The target is a HAD family phosphatase from Bacteroidota.

Target sequence: MKYKAIFIDVDGTLLTDELIISSGTKEVLGKLNKQGILISIVTARPPGASLPYYNELGVTENPIICFNGALIMQNNMVLHEEVIGAMEIMQIINEVKNFNINISLYKHHDWYTNQIDYWIKQEVQITHAKVTKIDFDLLISSNFYANKLLLMGQPFEISNVETHLKNIGFDYLNIHKSKPTYLEIMNNSASKSRGIEGIIKVLDITADEIITIGDNFNDIDMFLLARTSIAMGNAPEEVKKYATIVTDNNNSDGIRKALNNLIKK

Starting nanobody, numbered sequentially along its chain: QWQLVESGGGLVQAGGSLRLSCTASGFTFSNYPMGWYRQTAGNEREWVAFINTNGFTLYADSVKGRFTISRDNAKNTVYLQMNSLKPEDTAVYYCATQDTRNGKAKIYWGQGTPVTVSS

Folding the sequences together gives this model.
Amino acid sequence: MKYKAIFIDVDGTLLTDELIISSGTKEVLGKLNKQGILISIVTARPPGASLPYYNELGVTENPIICFNGALIMQNNMVLHEEVIGAMEIMQIINEVKNFNINISLYKHHDWYTNQIDYWIKQEVQITHAKVTKIDFDLLISSNFYANKLLLMGQPFEISNVETHLKNIGFDYLNIHKSKPTYLEIMNNSASKSRGIEGIIKVLDITADEIITIGDNFNDIDMFLLARTSIAMGNAPEEVKKYATIVTDNNNSDGIRKALNNLIKK
Amino acid sequence: QWQLVESGGGLVQAGGSLRLSCTASGFTFSNYPMGWYRQTAGNEREWVAFINTNGFTLYADSVKGRFTISRDNAKNTVYLQMNSLKPEDTAVYYCATQDTRNGKAKIYWGQGTPVTVSS
Repeated sequence: MKYKAIFIDVDGTLLTDELIISSGTKEVLGKLNKQGILISIVTARPPGASLPYYNELGVTENPIICFNGALIMQNNMVLHEEVIGAMEIMQIINEVKNFNINISLYKHHDWYTNQIDYWIKQEVQITHAKVTKIDFDLLISSNFYANKLLLMGQPFEISNVETHLKNIGFDYLNIHKSKPTYLEIMNNSASKSRGIEGIIKVLDITADEIITIGDNFNDIDMFLLARTSIAMGNAPEEVKKYATIVTDNNNSDGIRKALNNLIKK
Repeated sequence: QWQLVESGGGLVQAGGSLRLSCTASGFTFSNYPMGWYRQTAGNEREWVAFINTNGFTLYADSVKGRFTISRDNAKNTVYLQMNSLKPEDTAVYYCATQDTRNGKAKIYWGQGTPVTVSS
């Protein structure tokens, strides 16, 4: 079997729990990259939080899939995006204004909010990303759009907001919790598998020629897309059932072990 | 080509009523939410009312209880019933919709219909 591309999730997959790429992972991915195999990240993260790892792997010219498929970039150019427009953003802001939550808008490399609070400060510490304060009253006049909205708050507030927004019914949006304190909103056409499909179609690569590697429920769609899929050992048992291979966890060189076995002579 | 055409504006005395209409063409009207906005000279457009594809409605605080948005999908038309009009409701009224499919983020506006409320 000859593989042409490997699509890898970041958190809990490419990275150890210490948020580093292990030397074993760098070595195996570097070797495969030199053999002409495309190494591509597929992540929920924004570009700014993912590109340093691209630099570390030496693959900065490869496409990157961010925001779970809502943004595909290469060489600082947007190849494809799924968006939430100003009308829907404004309606969401109006519907949630009486909840005690933070509202964040993500567009390409940029992260915007109207208020620097506990949630923003916590997210800055986690991601080291730069936030820009903006005036939400100007969204319509500037024809603003975002790849992702992030609502942050206490779990009770986030569950109530989720129920409220789902009862309204935003036909083109997917609204889901990524954590008890985080509610994520994206165009419902965005997914990891659709992002991958876009890249492989352009490159004339088939699903039989790719490997997908992940560790969580949002990776199941890309497992189902690829002929060969690898679940990390730290994945929930239900997620592992959808992968063709289960390997060791992200702290025990799971990527190196799985890829050495697949490619071993 | 997506088009929106407003009608029904005019001059009315304070306390009176008007019904605005916006007829859509060039897209599947029933698949898109519709909004009404208004603008006074030198100011940003201000949201007035919103109706989604399922009939759920929202209103700006300044018009709640006085204005009613509705839609007739068979006629490709959204309406704004404006009651108990005040001089501060004087503006050009626009209907709008938004296309976010295929990576686009474009707001489509009608030409506007002027409303003048005399004291």

All structures here, and all judgments of whether a change strengthens, weakens or preserves binding, are computed rather than measured.

Taken on its own, F50E appears to be about neutral for predicted binding. Phe50, in the binder's CDR2, rests against the target's Gln91, whereas glutamate only grazes that residue and Met87. The binder's Arg101 gains a hydrogen bond to target Tyr172, which may offset the lost packing. The starting design remains the reference, the best design so far and the basis of the next candidate.

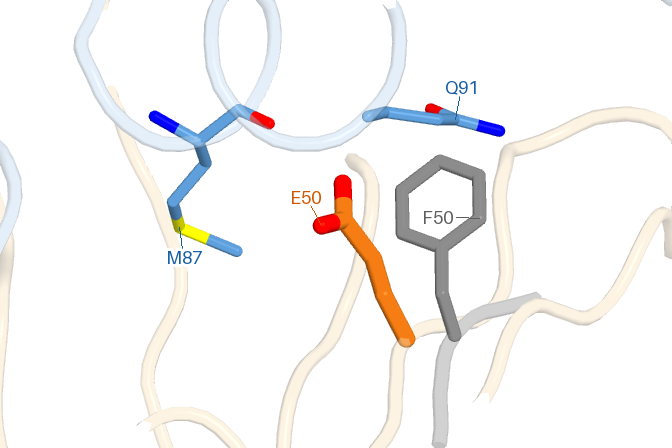
F50E beside target Met87 and Gln91, with the old side chain in gray, the new one in orange and the target's residues in blue. The close-ups each come from a single predicted structure, whose polar contacts are dashed; the text goes by what most predictions agree on, which may be fewer bonds.

Our model suggests that L58K severely hinders recognition of the target. Leu58 of CDR2 lies against the target's Gln91 and Glu95. Lysine might seem a natural partner for that glutamate, but the candidate cannot be placed reliably on the target, so contacts offer no explanation. The reference keeps leucine.

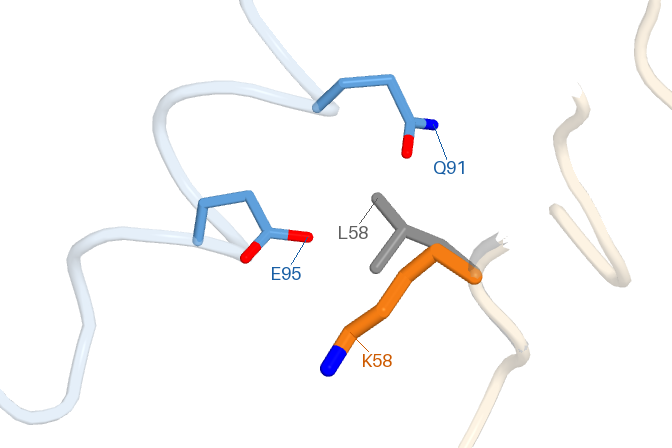
L58K near target Gln91 and Glu95, with the candidate laid onto the reference's pose.

The modelled interface after A105V is plausibly less stable. Ala105 of CDR3 touches the target's Tyr145 and hydrogen-bonds through its backbone to the target's Asn143. A branched side chain may be awkward so close to the surface, although this candidate's pose is too uncertain to tell. Alanine stays.

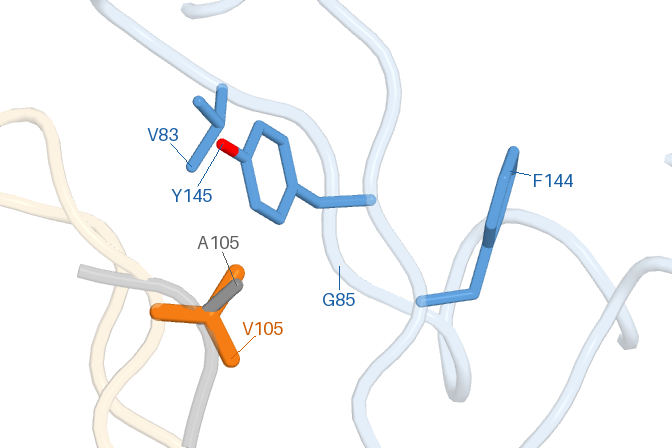
A105V with target Val83, Gly85, Phe144 and Tyr145.

The predicted grip of the Q98E candidate on the target tightens. Gln98 of CDR3 sits against the target's Gly85 and Met87 and hydrogen-bonds to the Met87 backbone. Glutamate preserves these contacts and also reaches Ala86, packing against it and bonding to its backbone. A target helix begins here, and the exposed amide groups at the start of a helix generally welcome a carboxylate, which probably explains the gain. This candidate becomes the reference.

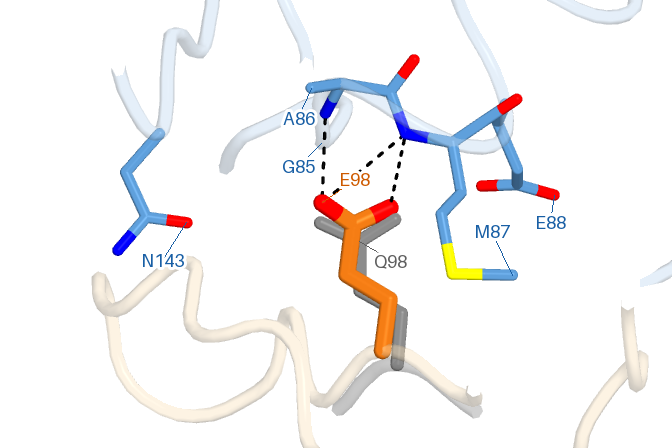
Q98E among target Gly85, Ala86, Met87, Glu88 and Asn143.

In the candidate combining N102Y and G103E, computed recognition of the target is far poorer. Neither CDR3 position contributes much directly in the reference: Asn102 has no lasting contact, and Gly103 merely brushes the target's Glu81. The candidate has no dependable pose. Lost glycine flexibility, repulsion from Glu81 or the bulk of tyrosine could each be responsible, and both changes are dropped.

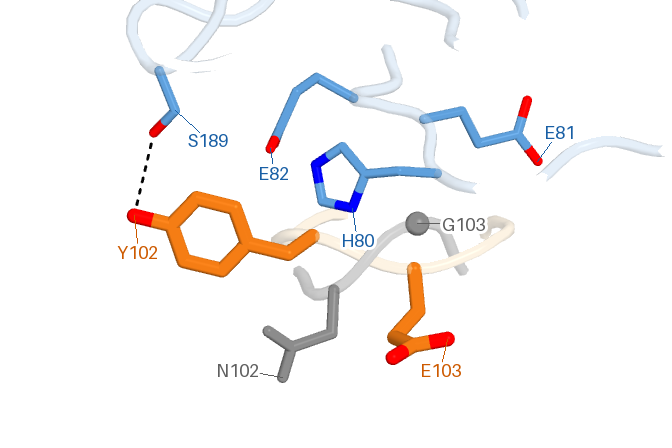
N102Y and G103E with target His80, Glu81, Glu82 and Ser189.

Taken on its own, E98D appears to disfavor binding in the model. The shorter CDR3 side chain still meets the target's Gly85 and Met87 and bonds to the Met87 backbone, but it loses Ala86 and puts its charge near the target's Glu88. Negative charge alone thus seems insufficient without the reach of glutamate. Glu98 is retained.

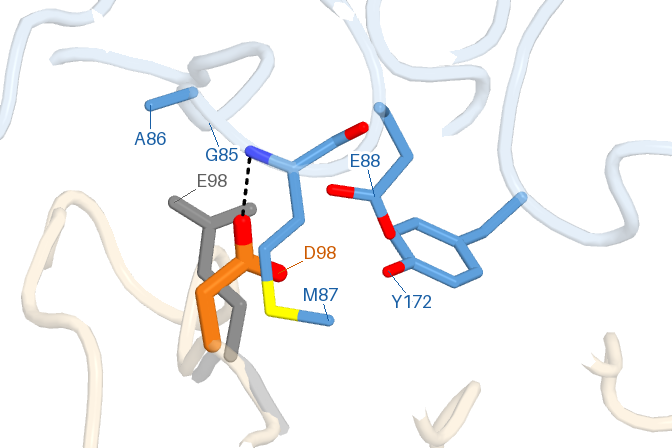
E98D with target Gly85, Ala86, Met87, Glu88 and Tyr172.

Our model suggests that N31T has little effect on recognition of the target. This CDR1 residue hydrogen-bonds to the target's Tyr172 through its backbone both before and after the change, which may be why exchanging one small polar side chain for another matters so little. The reference is unchanged.

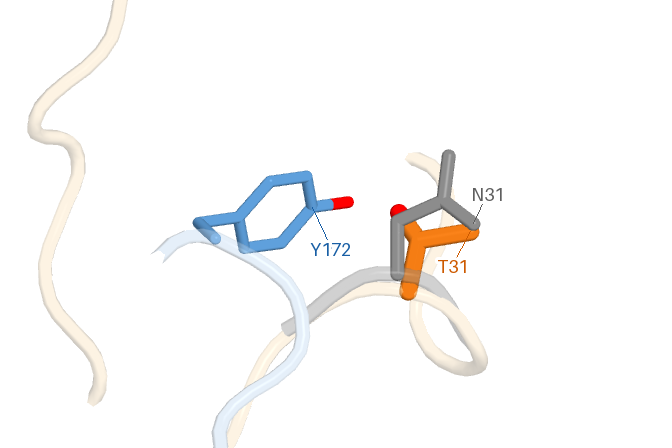
N31T beside target Tyr172.

After N31K and F56Y together, the predicted interface is plausibly far more stable. Lys31 maintains the CDR1 backbone bond to the target's Tyr172. In CDR2, Tyr56 keeps the contact that phenylalanine makes with the target's Ile168 and adds packing and a hydrogen bond with Glu95. The binder's Glu98 also gains a bond to the backbone of target Glu88, while coming near its like charge.

Tyrosine seems well suited to a site where a hydrophobic residue adjoins an acidic one, but the changes arrive together and neither can claim the gain alone. Both enter the reference.

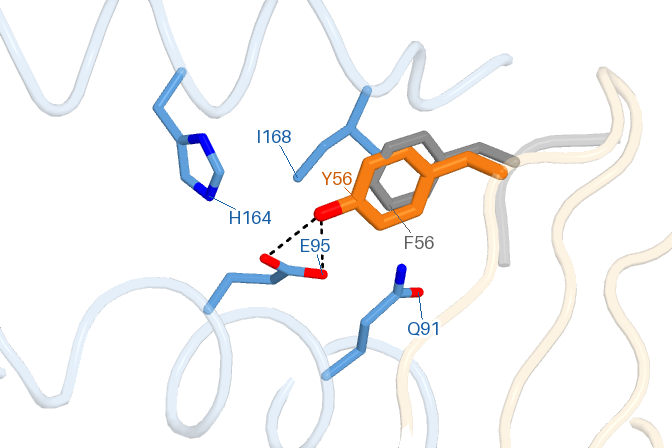
F56Y with target Gln91, Glu95, His164 and Ile168.

The grip of the A105H candidate is expected to loosen. Histidine preserves this CDR3 position's contact with the target's Tyr145 and extends to Val83, but framework Tyr37 of the binder loses touch with the target's Ile140. Since valine also fares worse here, the site may have little room for a larger residue without disturbing the fit elsewhere. Ala105 is kept.

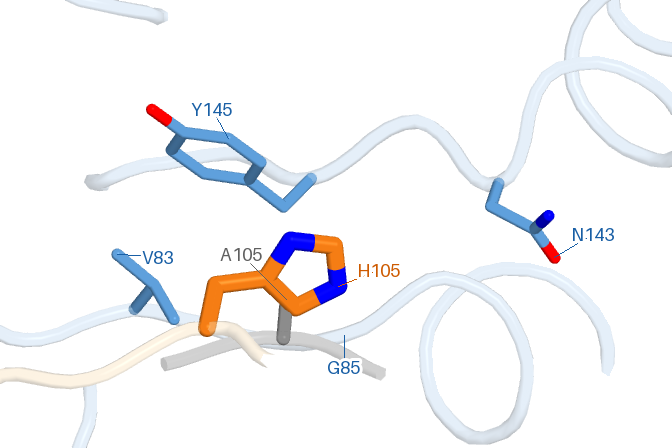
A105H with target Val83, Gly85, Asn143 and Tyr145.

In the G103N candidate, predicted recognition of the target is poorer. Gly103 of CDR3 skims the target's Glu81, Glu82 and Val83, while asparagine finds no steady partner. The binder's Glu98 is no longer close to the charge of target Glu88, so the contacts do not readily explain the decline. The loop may need a shape that glycine adopts easily, which would also fit the earlier candidate containing G103E. Glycine remains.

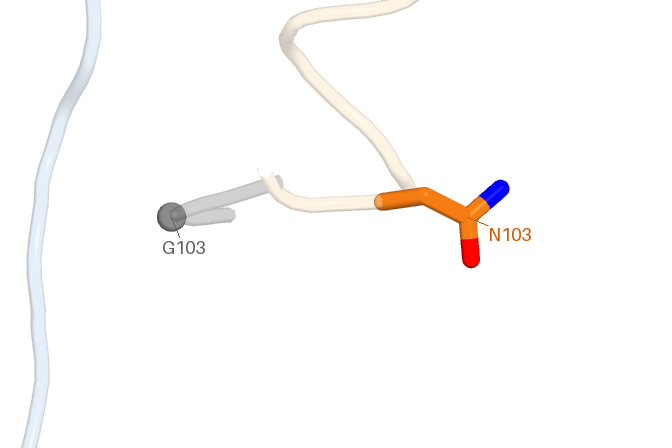
G103N, with the reference binder laid onto the new pose and no target residue near enough to be drawn.

Taken on its own, L58T appears to favor predicted binding. In the current reference, Leu58 of CDR2 leans only on the target's Glu95. Threonine fits against Gln91, Asn94 and Glu95 and hydrogen-bonds to Gln91 and Glu95, suggesting that a compact hydroxyl-bearing residue suits this polar helix face better than leucine or the long, charged lysine. Elsewhere, binder Asn54 gains a bond to the backbone of target Gly169, and binder Glu98 loses both its bond to target Glu88 and its closeness to that charge. Thr58 is carried into the reference.

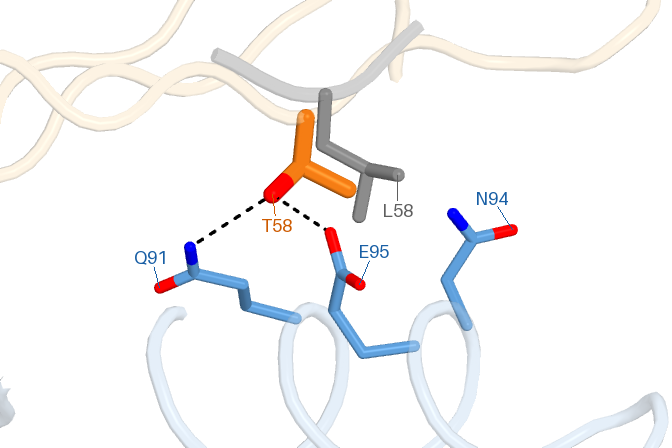
L58T against target Gln91, Asn94 and Glu95.

Our model suggests that N52R leaves recognition of the target essentially intact. Asn52 of CDR2 hydrogen-bonds to the target's Gln91. Arginine does so too, adding a salt bridge to Glu88 and packing against Ile168 and Phe170, but binder Asn54 loses its bond to the backbone of target Gly169. That loss, with the cost of ordering a flexible side chain, may cancel the additions. The reference retains Asn52.

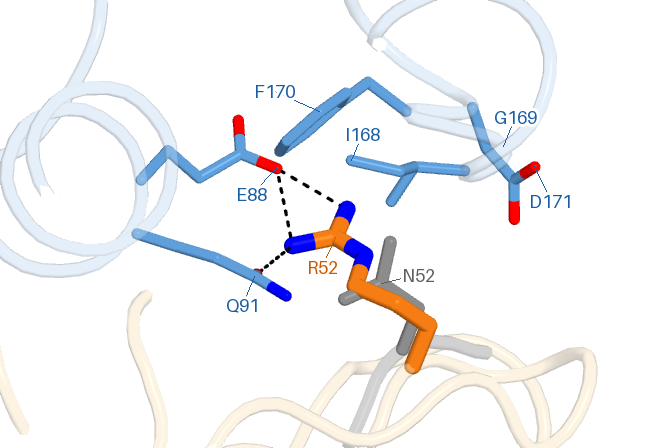
N52R among target Glu88, Gln91, Ile168, Gly169, Phe170 and Asp171.

The computed interface after T53R is plausibly less stable. Thr53 of CDR2 hydrogen-bonds to the target's Asp171. Arginine lies against that aspartate, forms a salt bridge with it and bonds to the neighboring Tyr172. However, binder Lys31 loses its backbone bond to Tyr172, binder Ala96 parts from target Met87, and binder Lys64 approaches the like charge of target Lys97. An attractive local pairing apparently comes at the expense of the wider fit, and the change is not kept.

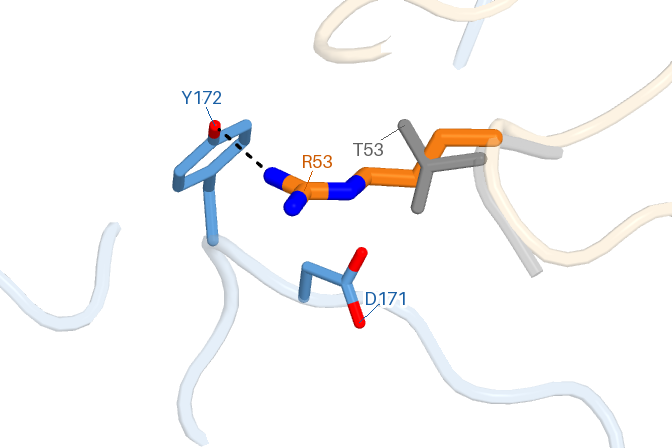
T53R beside target Asp171 and Tyr172.

The modelled grip of the candidate carrying F50L and Y56Q loosens. Within CDR2, Leu50 meets the target's Met87 and Gln91 as phenylalanine does, while Gln56 holds on to the target's Ile168 but gives up both packing and bonding with Glu95.

Nearby hydrogen bonds rearrange. Binder Asn52 switches from target Gln91 to the Gly169 backbone, binder Asn54 trades the backbone of target Ile168 for Asp171, and binder Lys31 releases target Tyr172. Losing Glu95 is a possible cause, though the two changes cannot be separated here. Neither is adopted.

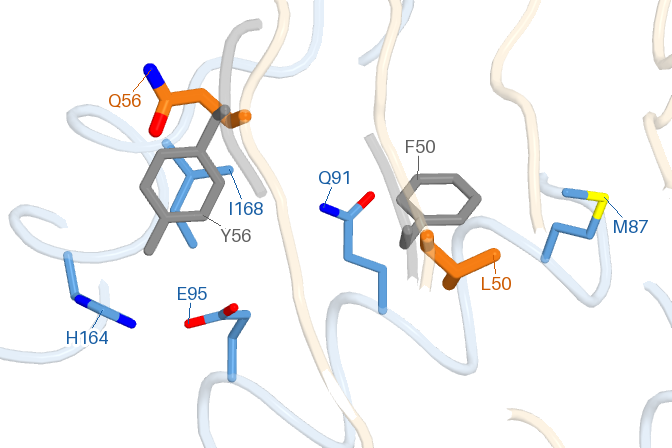
F50L and Y56Q with target Met87, Gln91, Glu95, His164 and Ile168.

In the Y56V candidate, recognition of the target is predicted to be far poorer. Valine still touches the target's Ile168 but makes none of tyrosine's contacts with Glu95, and binder Asn52 loses its bond to target Gln91. This single change suggests that hydrophobic contact is only part of what this CDR2 position supplies, and that spanning Ile168 and Glu95 matters. Tyr56 stays.

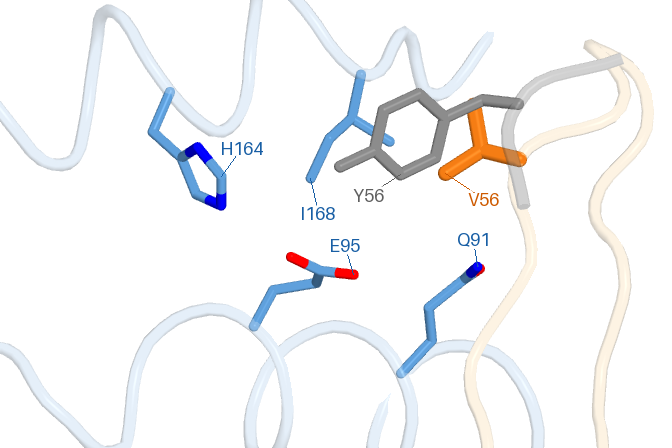
Y56V with target Gln91, Glu95, His164 and Ile168.

The best design overall carries N31K, F56Y, L58T and Q98E. It is predicted to bind far better than the starting nanobody, and its interface is modelled with confidence.

Final sequence: QWQLVESGGGLVQAGGSLRLSCTASGFTFSKYPMGWYRQTAGNEREWVAFINTNGYTTYADSVKGRFTISRDNAKNTVYLQMNSLKPEDTAVYYCATEDTRNGKAKIYWGQGTPVTVSS

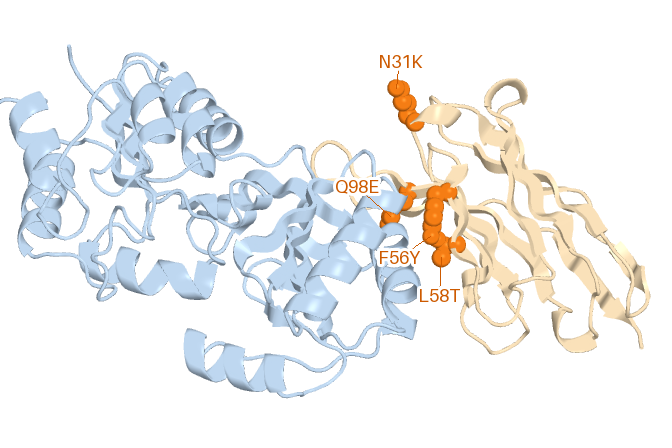
The whole final complex, with the target in pale blue, the binder in pale orange and the side chains that differ from the start as orange spheres.

Against this target, the predictions favor polar groups presented at a suitable length. On the binder, that means glutamate at position 98 to reach the backbone of target Ala86 and Met87, tyrosine at 56 to span target Ile168 and Glu95, and threonine at 58 to bond with target Gln91 and Glu95. The binder's Asn52, Thr53 and Asn54 add hydrogen bonds, and position 31 contributes through its backbone.

Around these, the binder's Tyr37, Phe50, Ala96, Ile107 and Trp109 cover the hydrophobic Met87 and Ile140 of the target, while framework Glu44 and Asp61 pair with target Ser141 and Lys97. Of these supporting positions only 50 is varied, and it tolerates glutamate in the starting design.

The predictions also favor keeping the binder's Gly103 and Ala105 small. They disfavor shortening the side chains at 56 and 98, and placing lysine at 58 or arginine at 53, even though an acidic target residue lies beside each. A new contact appears most useful when the rest of the interface can stay in place around it.